Student: The target is a DUF86 domain-containing protein from Gammaproteobacteria. Where does our 86-residue minibinder sit on it?

Target: MPDSYYLSAIRLNAKTYQSELNELHDILAQRNLSTFEYRAAERALQVSIETAIGVAKHWAKSLSGMSPSEAYQAFEVISQHQHLNLEQLTNWRKVIGLRNALVHDYLNIDPNIVRSIIAQNYYQQIFDFITQGTRALESV

Starting binder: GTEALEAAFDKLLDEFAESDLSYEEQKAKLKEVYEKYAAELKAEADDPAEAEKEAMAVFIEYFGLLYYYFYDDNSTPKKKRKRRRR

Predicted starting complex, target first:
């Protein structure tokens, strides 16, 4: 079981990045992002997805007794224990793919993809999952 | 709505699994398919802005799948393996 300091740090970091992405969403409703704002968007998305994967691995370990080696396997275990439905599980495949692109070469991802994720609130599912997972880990 | 676009993207991903195309070539092909089908969807839609939004959502989805199936975070293309639907 992760200790309470780990969970508090995760929640604080998630709140920070969600607030940043919410601000970028509000900016995009009025104008395009500056270069600085766009780089902040990429970083916030990358770190948020990595945070969700970390939470998923801890949660999967608490459910199955073993820490999954691959990110998607963590979400599969969580779904097998009925905490994610099939649609949610398959969406995580796509989100992990996005993280791979952001880590691999941030200059190659189409900026319209990043902007659309933010403009359409698609990033909110990352934070919904972090909230769900940290609550589950807290409850033991 | 977007079923023809999805089918075209599925066909492209299957072709990528059987080819030696570079990332830039794969990206260009997905974008080309997106632009063609998005233009058709908007031209026939009652609400072109909503049609554009729906087409973009599918585009985002298939780029996520491209990265998931064919690339990892250490810059090495994954070995060819059969794509699983959802």
């Amino acid at each position: 079981m992760p200790d309470s300091y780990y969970l508090s740090a995760i929640r604080l970091n998630a709140k920070t990045y969600q607030s940043e992405l919410n601000e970028l969403h509000d900016i995009l409703a009025q104008r395009n992002l500056s270069t600085f704002e766009y780089r902040a968007a990429e970083r916030a998305l990358q770190v948020s997805i990595e945070t969700a994967i970390g939470v998923a691995k801890h949660w999967a370990k608490s459910l199955s007794g073993m820490s999954p080696s691959e990110a998607y396997q963590a979400f599969e275990v969580i779904s097998q224990h009925q905490h994610l439905n099939l649609e949610q599980l398959t969406n995580w495949r796509k989100v992990i793919g996005l993280r791979n692109a952001l880590v691999h070469d941030y200059l190659n991802i189409d900026p319209n993809i990043v902007r659309s994720i933010i403009a359409q609130n698609y990033y909110q599912q990352i934070f919904d999952f972090i909230t769900q997972g940290t609550r589950a880990l807290e409850s033991v | 709505g977007t079923e023809a676009l999805e089918a075209a993207f599925d066909k492209l991903l299957d072709e990528f699994a059987e080819s030696d195309l570079s990332y830039e070539e794969q990206k260009a092909k997905l974008k080309e398919v997106y632009e063609k089908y998005a233009a058709e969807l908007k031209a026939e839609a009652d609400d072109p802005a909503e049609a554009e939004k729906e087409a973009m959502a599918v585009f985002i989805e298939y780029f996520g799948l491209l990265y998931y199936y064919f690339y990892d975070d250490n810059s090495t293309p994954k070995k060819k393996r059969k794509r699983r639907r959802r």

Tutor: On a mostly helical surface running from target Arg93 to Tyr122, together with Tyr72. Every structure and binding effect here is computed rather than measured. Each candidate is made from and compared with the reference, the best design so far.

Student: If we introduce p.Asp73Glu and p.Ser75Gly, should we expect the binder to improve?

Tutor: Yes, improvement is expected, and both enter the reference. In the binder's loop, Asp73 only grazes the target, whereas Glu73 forms a salt bridge with target Arg99 and rests against Asn100. Gly75 loosens serine's contact with target His104. Glutamate's longer reach may explain the gain, but the changes come together.

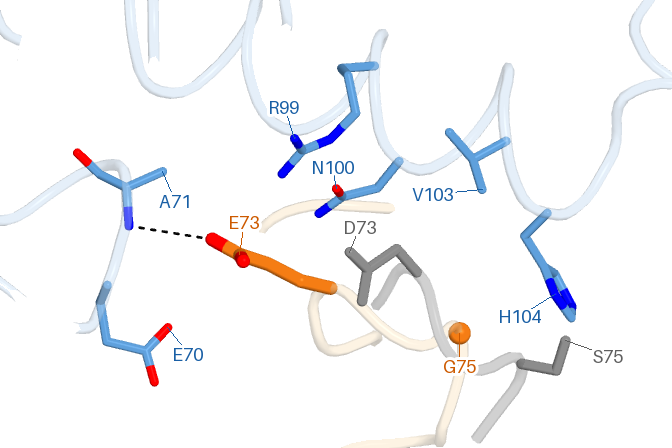
Changes p.Asp73Glu and p.Ser75Gly, with old side chains gray, new ones orange, and target residues including Arg99, Asn100 and His104 blue. Here and below, any dashes link polar atoms that lie close in one sampled model; some don't hold up in repeat predictions, and the text doesn't count them.

Student: Would p.Leu65Trp strengthen the binder's grip?

Tutor: No, it greatly weakens predicted binding. Leu65, in binder helix 3, lies against target Arg93 and Lys94. Tryptophan gives no reliable bound arrangement, perhaps because it is too bulky.

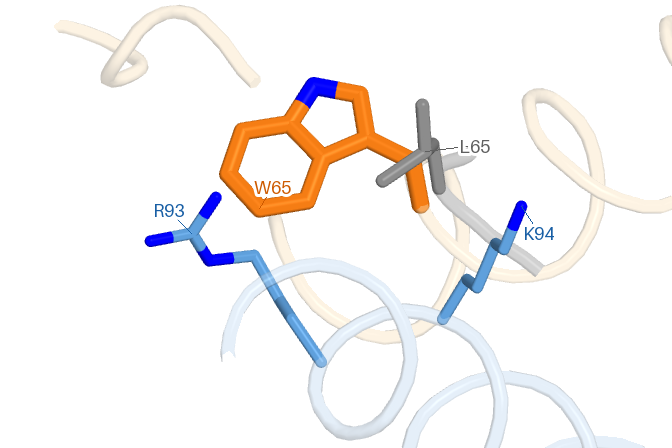
Change p.Leu65Trp beside target Arg93 and Lys94.

Student: How does p.Tyr68Met with p.Arg84Tyr fare against the reference?

Tutor: It is predicted to fare far worse. Tyr68 in helix 3 nestles against target Tyr72, Arg93 and Ile96, while the binder's Arg84 only brushes Arg93. The candidate cannot be placed confidently. Losing the ring at 68 is a plausible cause, though not an isolated one.

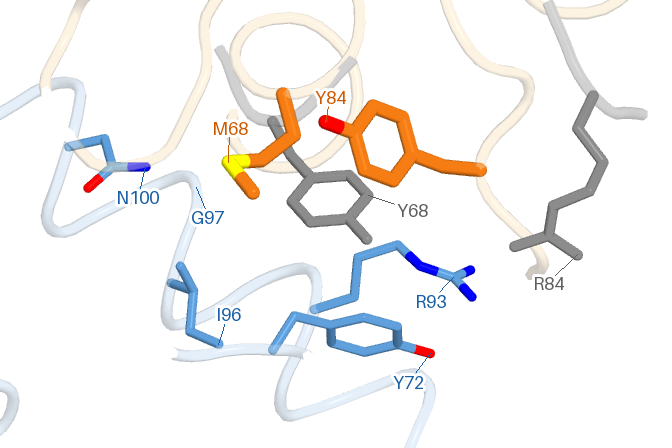
Changes p.Tyr68Met and p.Arg84Tyr with target Tyr72, Arg93 and Ile96.

Student: Should we expect an improvement from p.Met56Glu?

Tutor: No, expect a decline. Met56 in helix 3 leans on target Ser116. Glutamate keeps that contact and adds a hydrogen bond, which may not repay the cost of taking a charge partly out of water.

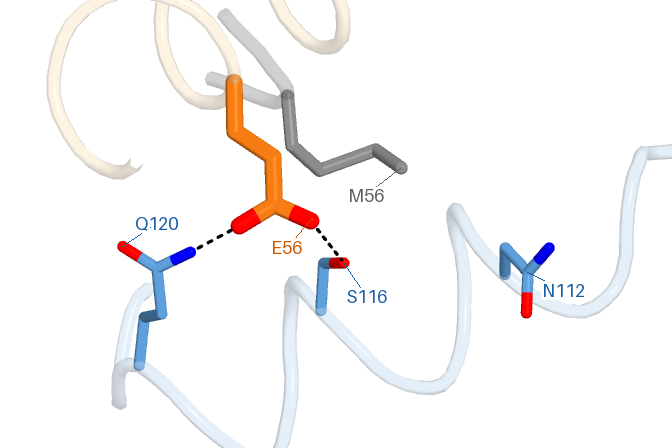
Change p.Met56Glu near target Asn112, Ser116 and Gln120.

Student: Would p.Glu73His tighten the grip?

Tutor: No, the modelled grip weakens. Histidine gives up the salt bridge to target Arg99 and merely skims Arg99, Asn100 and His104, suggesting that negative charge matters here. Binder Lys31 also loses its salt bridge to target Asp110.

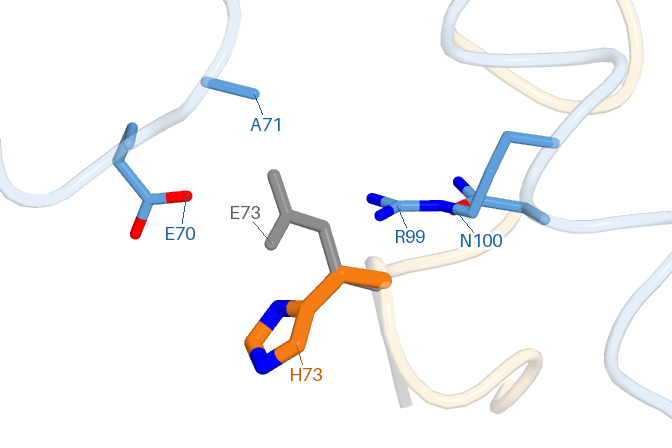
Change p.Glu73His beside target Arg99 and Asn100.

Student: How does the candidate with p.Lys27Arg and p.Tyr68Pro compare?

Tutor: Far worse in the predictions, with no dependable placement. In the reference, Lys27 of helix 2 hydrogen-bonds to the backbone of target Asn108. Proline removes the ring that meets target Tyr72, Arg93 and Ile96 and may distort helix 3, although either change could contribute.

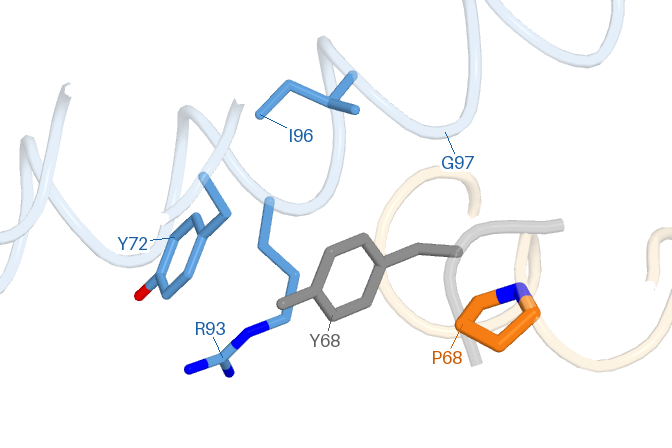
Change p.Tyr68Pro, laid onto the earlier design's pose, near target Tyr72, Arg93 and Ile96.

Student: If we introduce p.Tyr67Arg and p.Arg86Val, should the binder improve?

Tutor: No, a decline is expected. Arg67 in helix 3 keeps tyrosine's contacts with target Gly97, Asn100 and Ala101, adding a hydrogen bond to the Asn100 backbone and a salt bridge to Asp105. Binder Tyr69 gains a hydrogen bond to target Arg93, while the terminal Val86 loses a faint contact there. These contacts do not explain the decline.

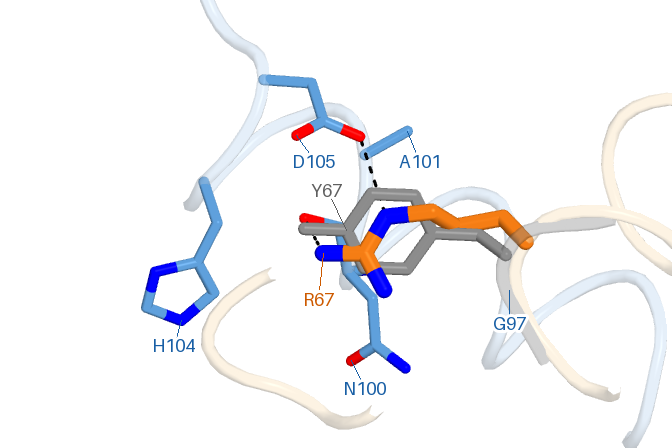
Change p.Tyr67Arg with target Gly97, Asn100, Ala101 and Asp105.

Student: Would p.Lys31Glu strengthen binding?

Tutor: No, predicted binding stays roughly where it is, and the reference keeps lysine. A salt bridge from helix 2 to target Asp110 becomes a meeting of like charges, and binder Lys27 and Phe63 lose contacts with target Asn108 and Ile109, respectively. That costs surprisingly little, perhaps because water screens the charges.

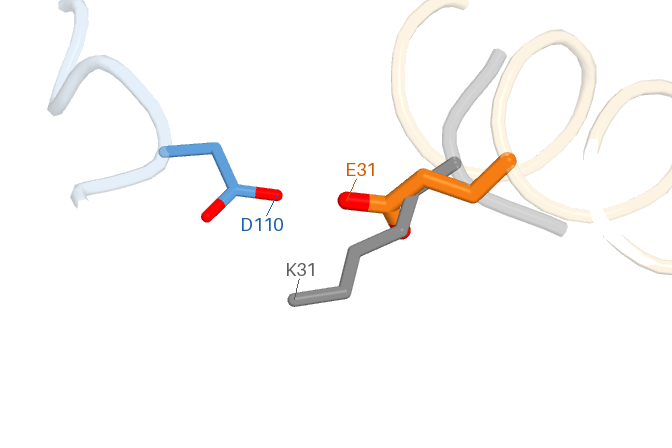
Change p.Lys31Glu beside target Asp110.

Student: How does p.Leu65Phe fare?

Tutor: Far worse, by prediction. Leucine's fit against target Arg93 and Lys94 gives way to an uncertain placement. As tryptophan behaves likewise, this spot probably cannot accommodate an aromatic ring.

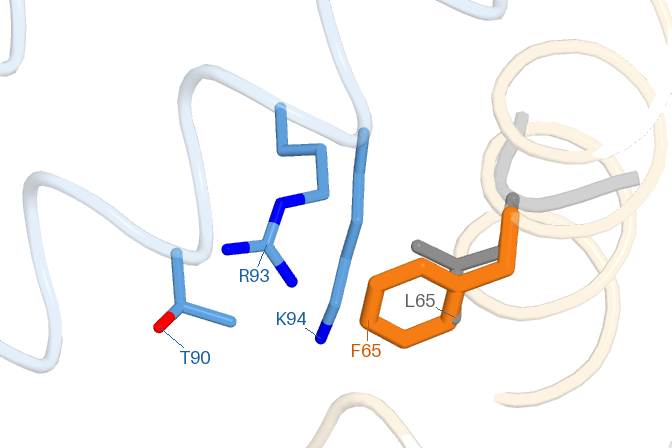
Change p.Leu65Phe near target Thr90, Arg93 and Lys94.

Student: Should we expect p.Met56Thr with p.Tyr68Trp to help?

Tutor: No, expect a decline. The shorter Thr56 hardly reaches target Ser116, where methionine sits snugly, while Trp68 retains the contacts with target Tyr72, Arg93 and Ile96. A ring at 68 may preserve the arrangement, but neither change can be blamed alone.

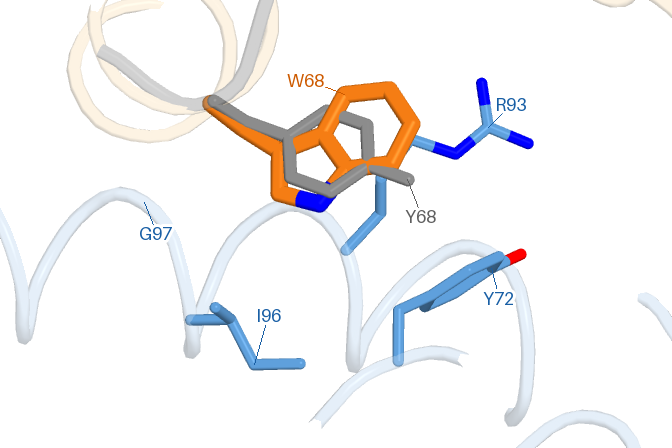
Change p.Tyr68Trp with target Tyr72, Arg93 and Ile96.

Student: Would p.Phe59Tyr give a firmer hold?

Tutor: Yes, it strengthens predicted binding and joins the reference. This helix 3 ring still rests on target Ile113, and its new hydroxyl hydrogen-bonds to Asp110. Adding a polar partner without sacrificing packing is the likely benefit. Binder Lys53 also gains a hydrogen bond to target Gln120, and binder Met56 a contact with target Asn112.

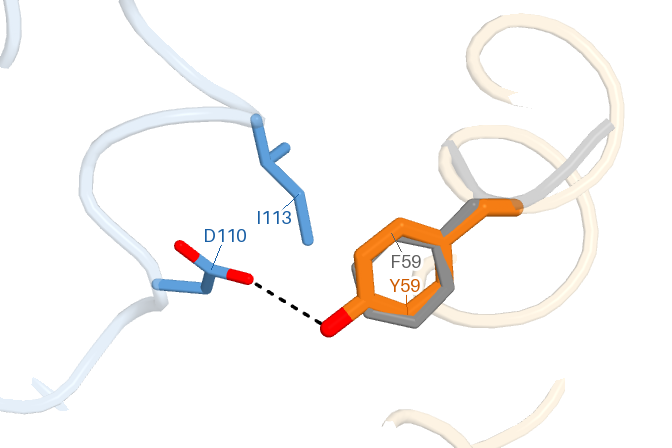
Change p.Phe59Tyr beside target Asp110 and Ile113.

Student: How do p.Glu24Phe and p.Tyr68Ser fare together?

Tutor: The computed result is far worse, without a trustworthy bound structure. Replacing Glu24 in helix 2 removes a like charge near target Asp105, but serine is probably too small to cover target Tyr72, Arg93 and Ile96 as tyrosine does. The two effects cannot be separated.

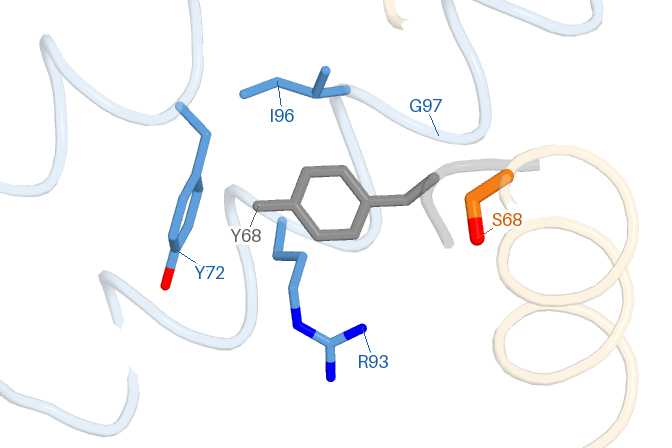
Change p.Tyr68Ser near target Tyr72, Arg93 and Ile96.

Student: If we introduce p.Asp72His, should we expect a gain?

Tutor: No, expect no meaningful difference, so the reference stands. Either residue in this binder loop only grazes target Asn100. Binder Lys53 loses its hydrogen bond to target Gln120, apparently at little cost.

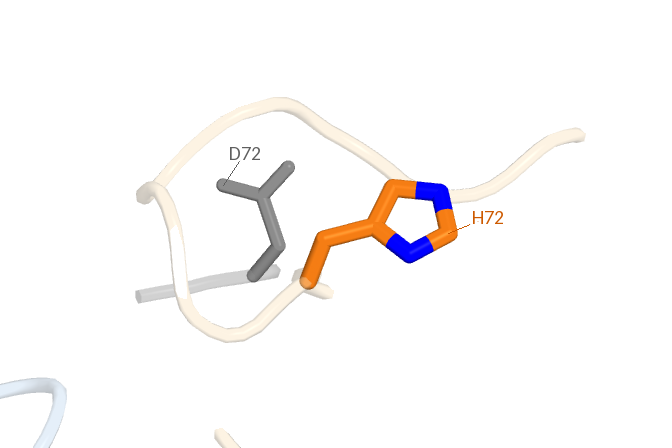
Change p.Asp72His, with no target residue close enough to be drawn.

Student: Would p.Gly64His with p.Gly75His strengthen the grip?

Tutor: No, predicted binding falls sharply, and the placement becomes unreliable. Gly64 in helix 3 lightly touches target Arg93, Lys94, Gly97 and Leu98, and the loop's Gly75 brushes target His104. Histidine at 64 may wedge the helices apart, though position 75 could also matter.

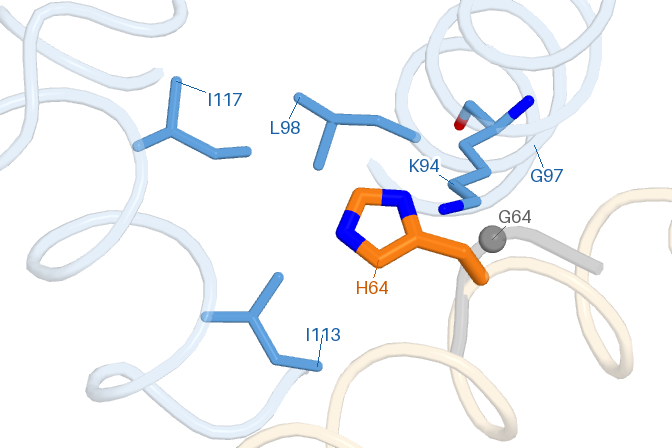
Change p.Gly64His near target Lys94, Gly97 and Leu98.

Student: How does p.Met56Arg with p.Tyr67Phe compare with the reference?

Tutor: It is predicted to fare far worse. Arg56 keeps target Ser116 but loses Asn112, and Phe67 trades target Asn100 for Leu107. Binder Tyr23 also shifts its hydrogen bond from target Asp105 to the Leu107 backbone. Charge at 56, lost polarity at 67, or both may be responsible.

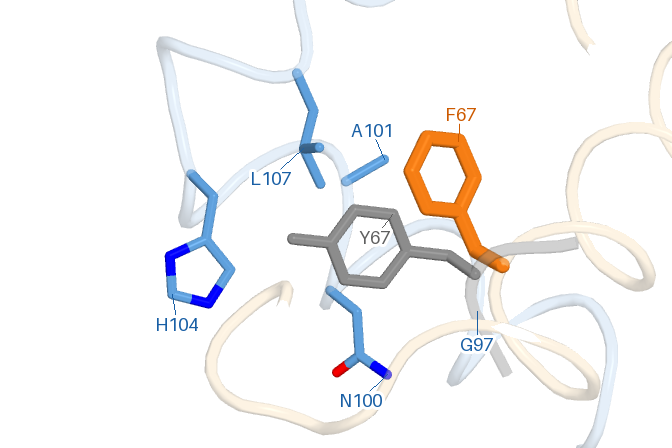
Change p.Tyr67Phe with target Gly97, Asn100, Ala101 and Leu107.

Student: Should p.Tyr59Asn and p.Phe63Ser improve the binder?

Tutor: No, expect a decline. Asn59 still meets target Ile113 but loses the hydrogen bond to Asp110. Phe63 in helix 3 covers target Leu98, Ala101, Ile109 and Ile113, whereas serine scarcely reaches Ile113. Uncovering that hydrophobic patch probably contributes, despite new backbone hydrogen bonds to target Asn100.

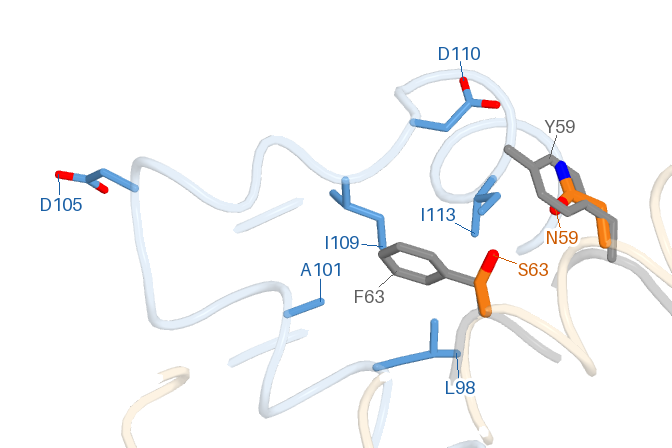
Changes p.Phe63Ser and p.Tyr59Asn near target Leu98, Ala101, Ile109, Asp110 and Ile113.

Student: Would p.Glu61Trp strengthen binding?

Tutor: No, it weakens the modelled grip. Tryptophan in helix 3 keeps glutamate's contact with target Lys94 and adds Val95. However, binder Lys31, Met56 and Phe63 lose contacts with target Asp110, Asn112 and Leu98, respectively, suggesting that the bulk shifts the interface.

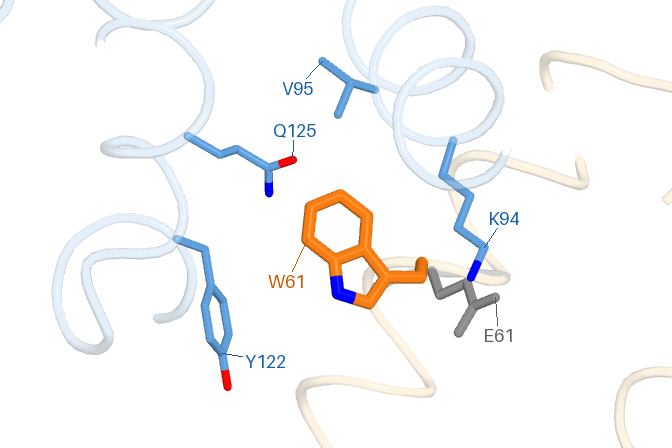
Change p.Glu61Trp beside target Lys94 and Val95.

Student: How does p.Tyr67Asn with p.Tyr69Phe fare?

Tutor: It is predicted to fare better, and both are kept. Asn67 stays against target Gly97 and Ala101, giving up Asn100 but hydrogen-bonding to His104. Phe69, also in helix 3, lies against target Arg93 instead of hydrogen-bonding to it. Binder Tyr23 now meets target His104 as binder Glu73 loses a backbone hydrogen bond there, and binder Tyr71 gains one to target Asn100. Either change could supply the gain.

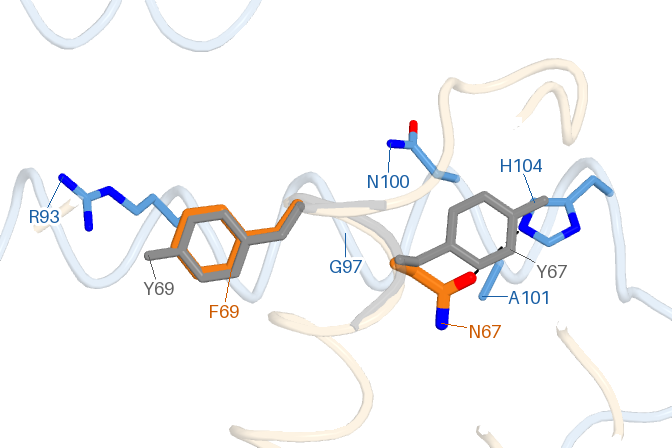
Changes p.Tyr67Asn and p.Tyr69Phe with target Arg93, Gly97, Ala101 and His104.

Student: Which design ranks highest overall?

Tutor: The one carrying p.Phe59Tyr, p.Tyr67Asn, p.Tyr69Phe, p.Asp73Glu and p.Ser75Gly. It is predicted to be far better than the start, with a confidently modelled interface.

Its sequence: GTEALEAAFDKLLDEFAESDLSYEEQKAKLKEVYEKYAAELKAEADDPAEAEKEAMAVYIEYFGLLNYFFYDENGTPKKKRKRRRR

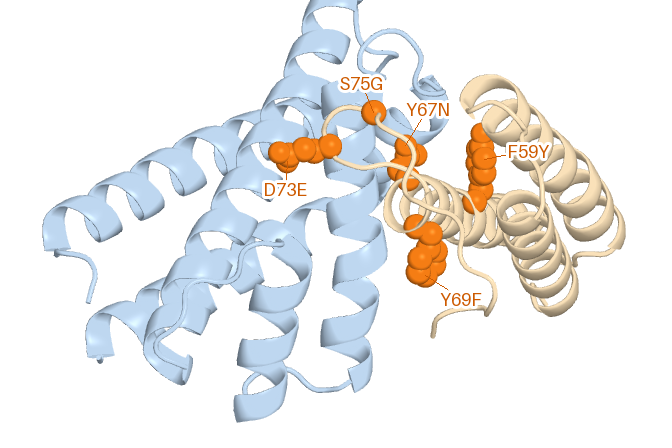
The whole final complex, with the target pale blue, the binder pale orange, and side chains that differ from the start as orange spheres.

Student: So what does this target want from a binder?

Tutor: The predictions favor a closely fitted helix 3, with leucine at 65 against target Arg93 and Lys94 and methionine at 56 against target Asn112 and Ser116. Paired changes also point to tyrosine at 68 against target Tyr72, Arg93 and Ile96, phenylalanine at 63 on the hydrophobic patch, and glycine at 64. Binder Ile60 contacts target Ile113, Ile117 and Tyr122, but is never varied.

Around that core, they favor well-placed polar groups: Tyr59 for target Asp110, Glu73 for target Arg99 and, alongside Phe69, Asn67 for target His104. They disfavor aromatics at 65, tryptophan at 61, histidine at 73 and charge at 56, and probably bulk at 64 or loss of the rings at 63 and 68. An extra hydrogen bond or salt bridge does not by itself ensure better predicted binding.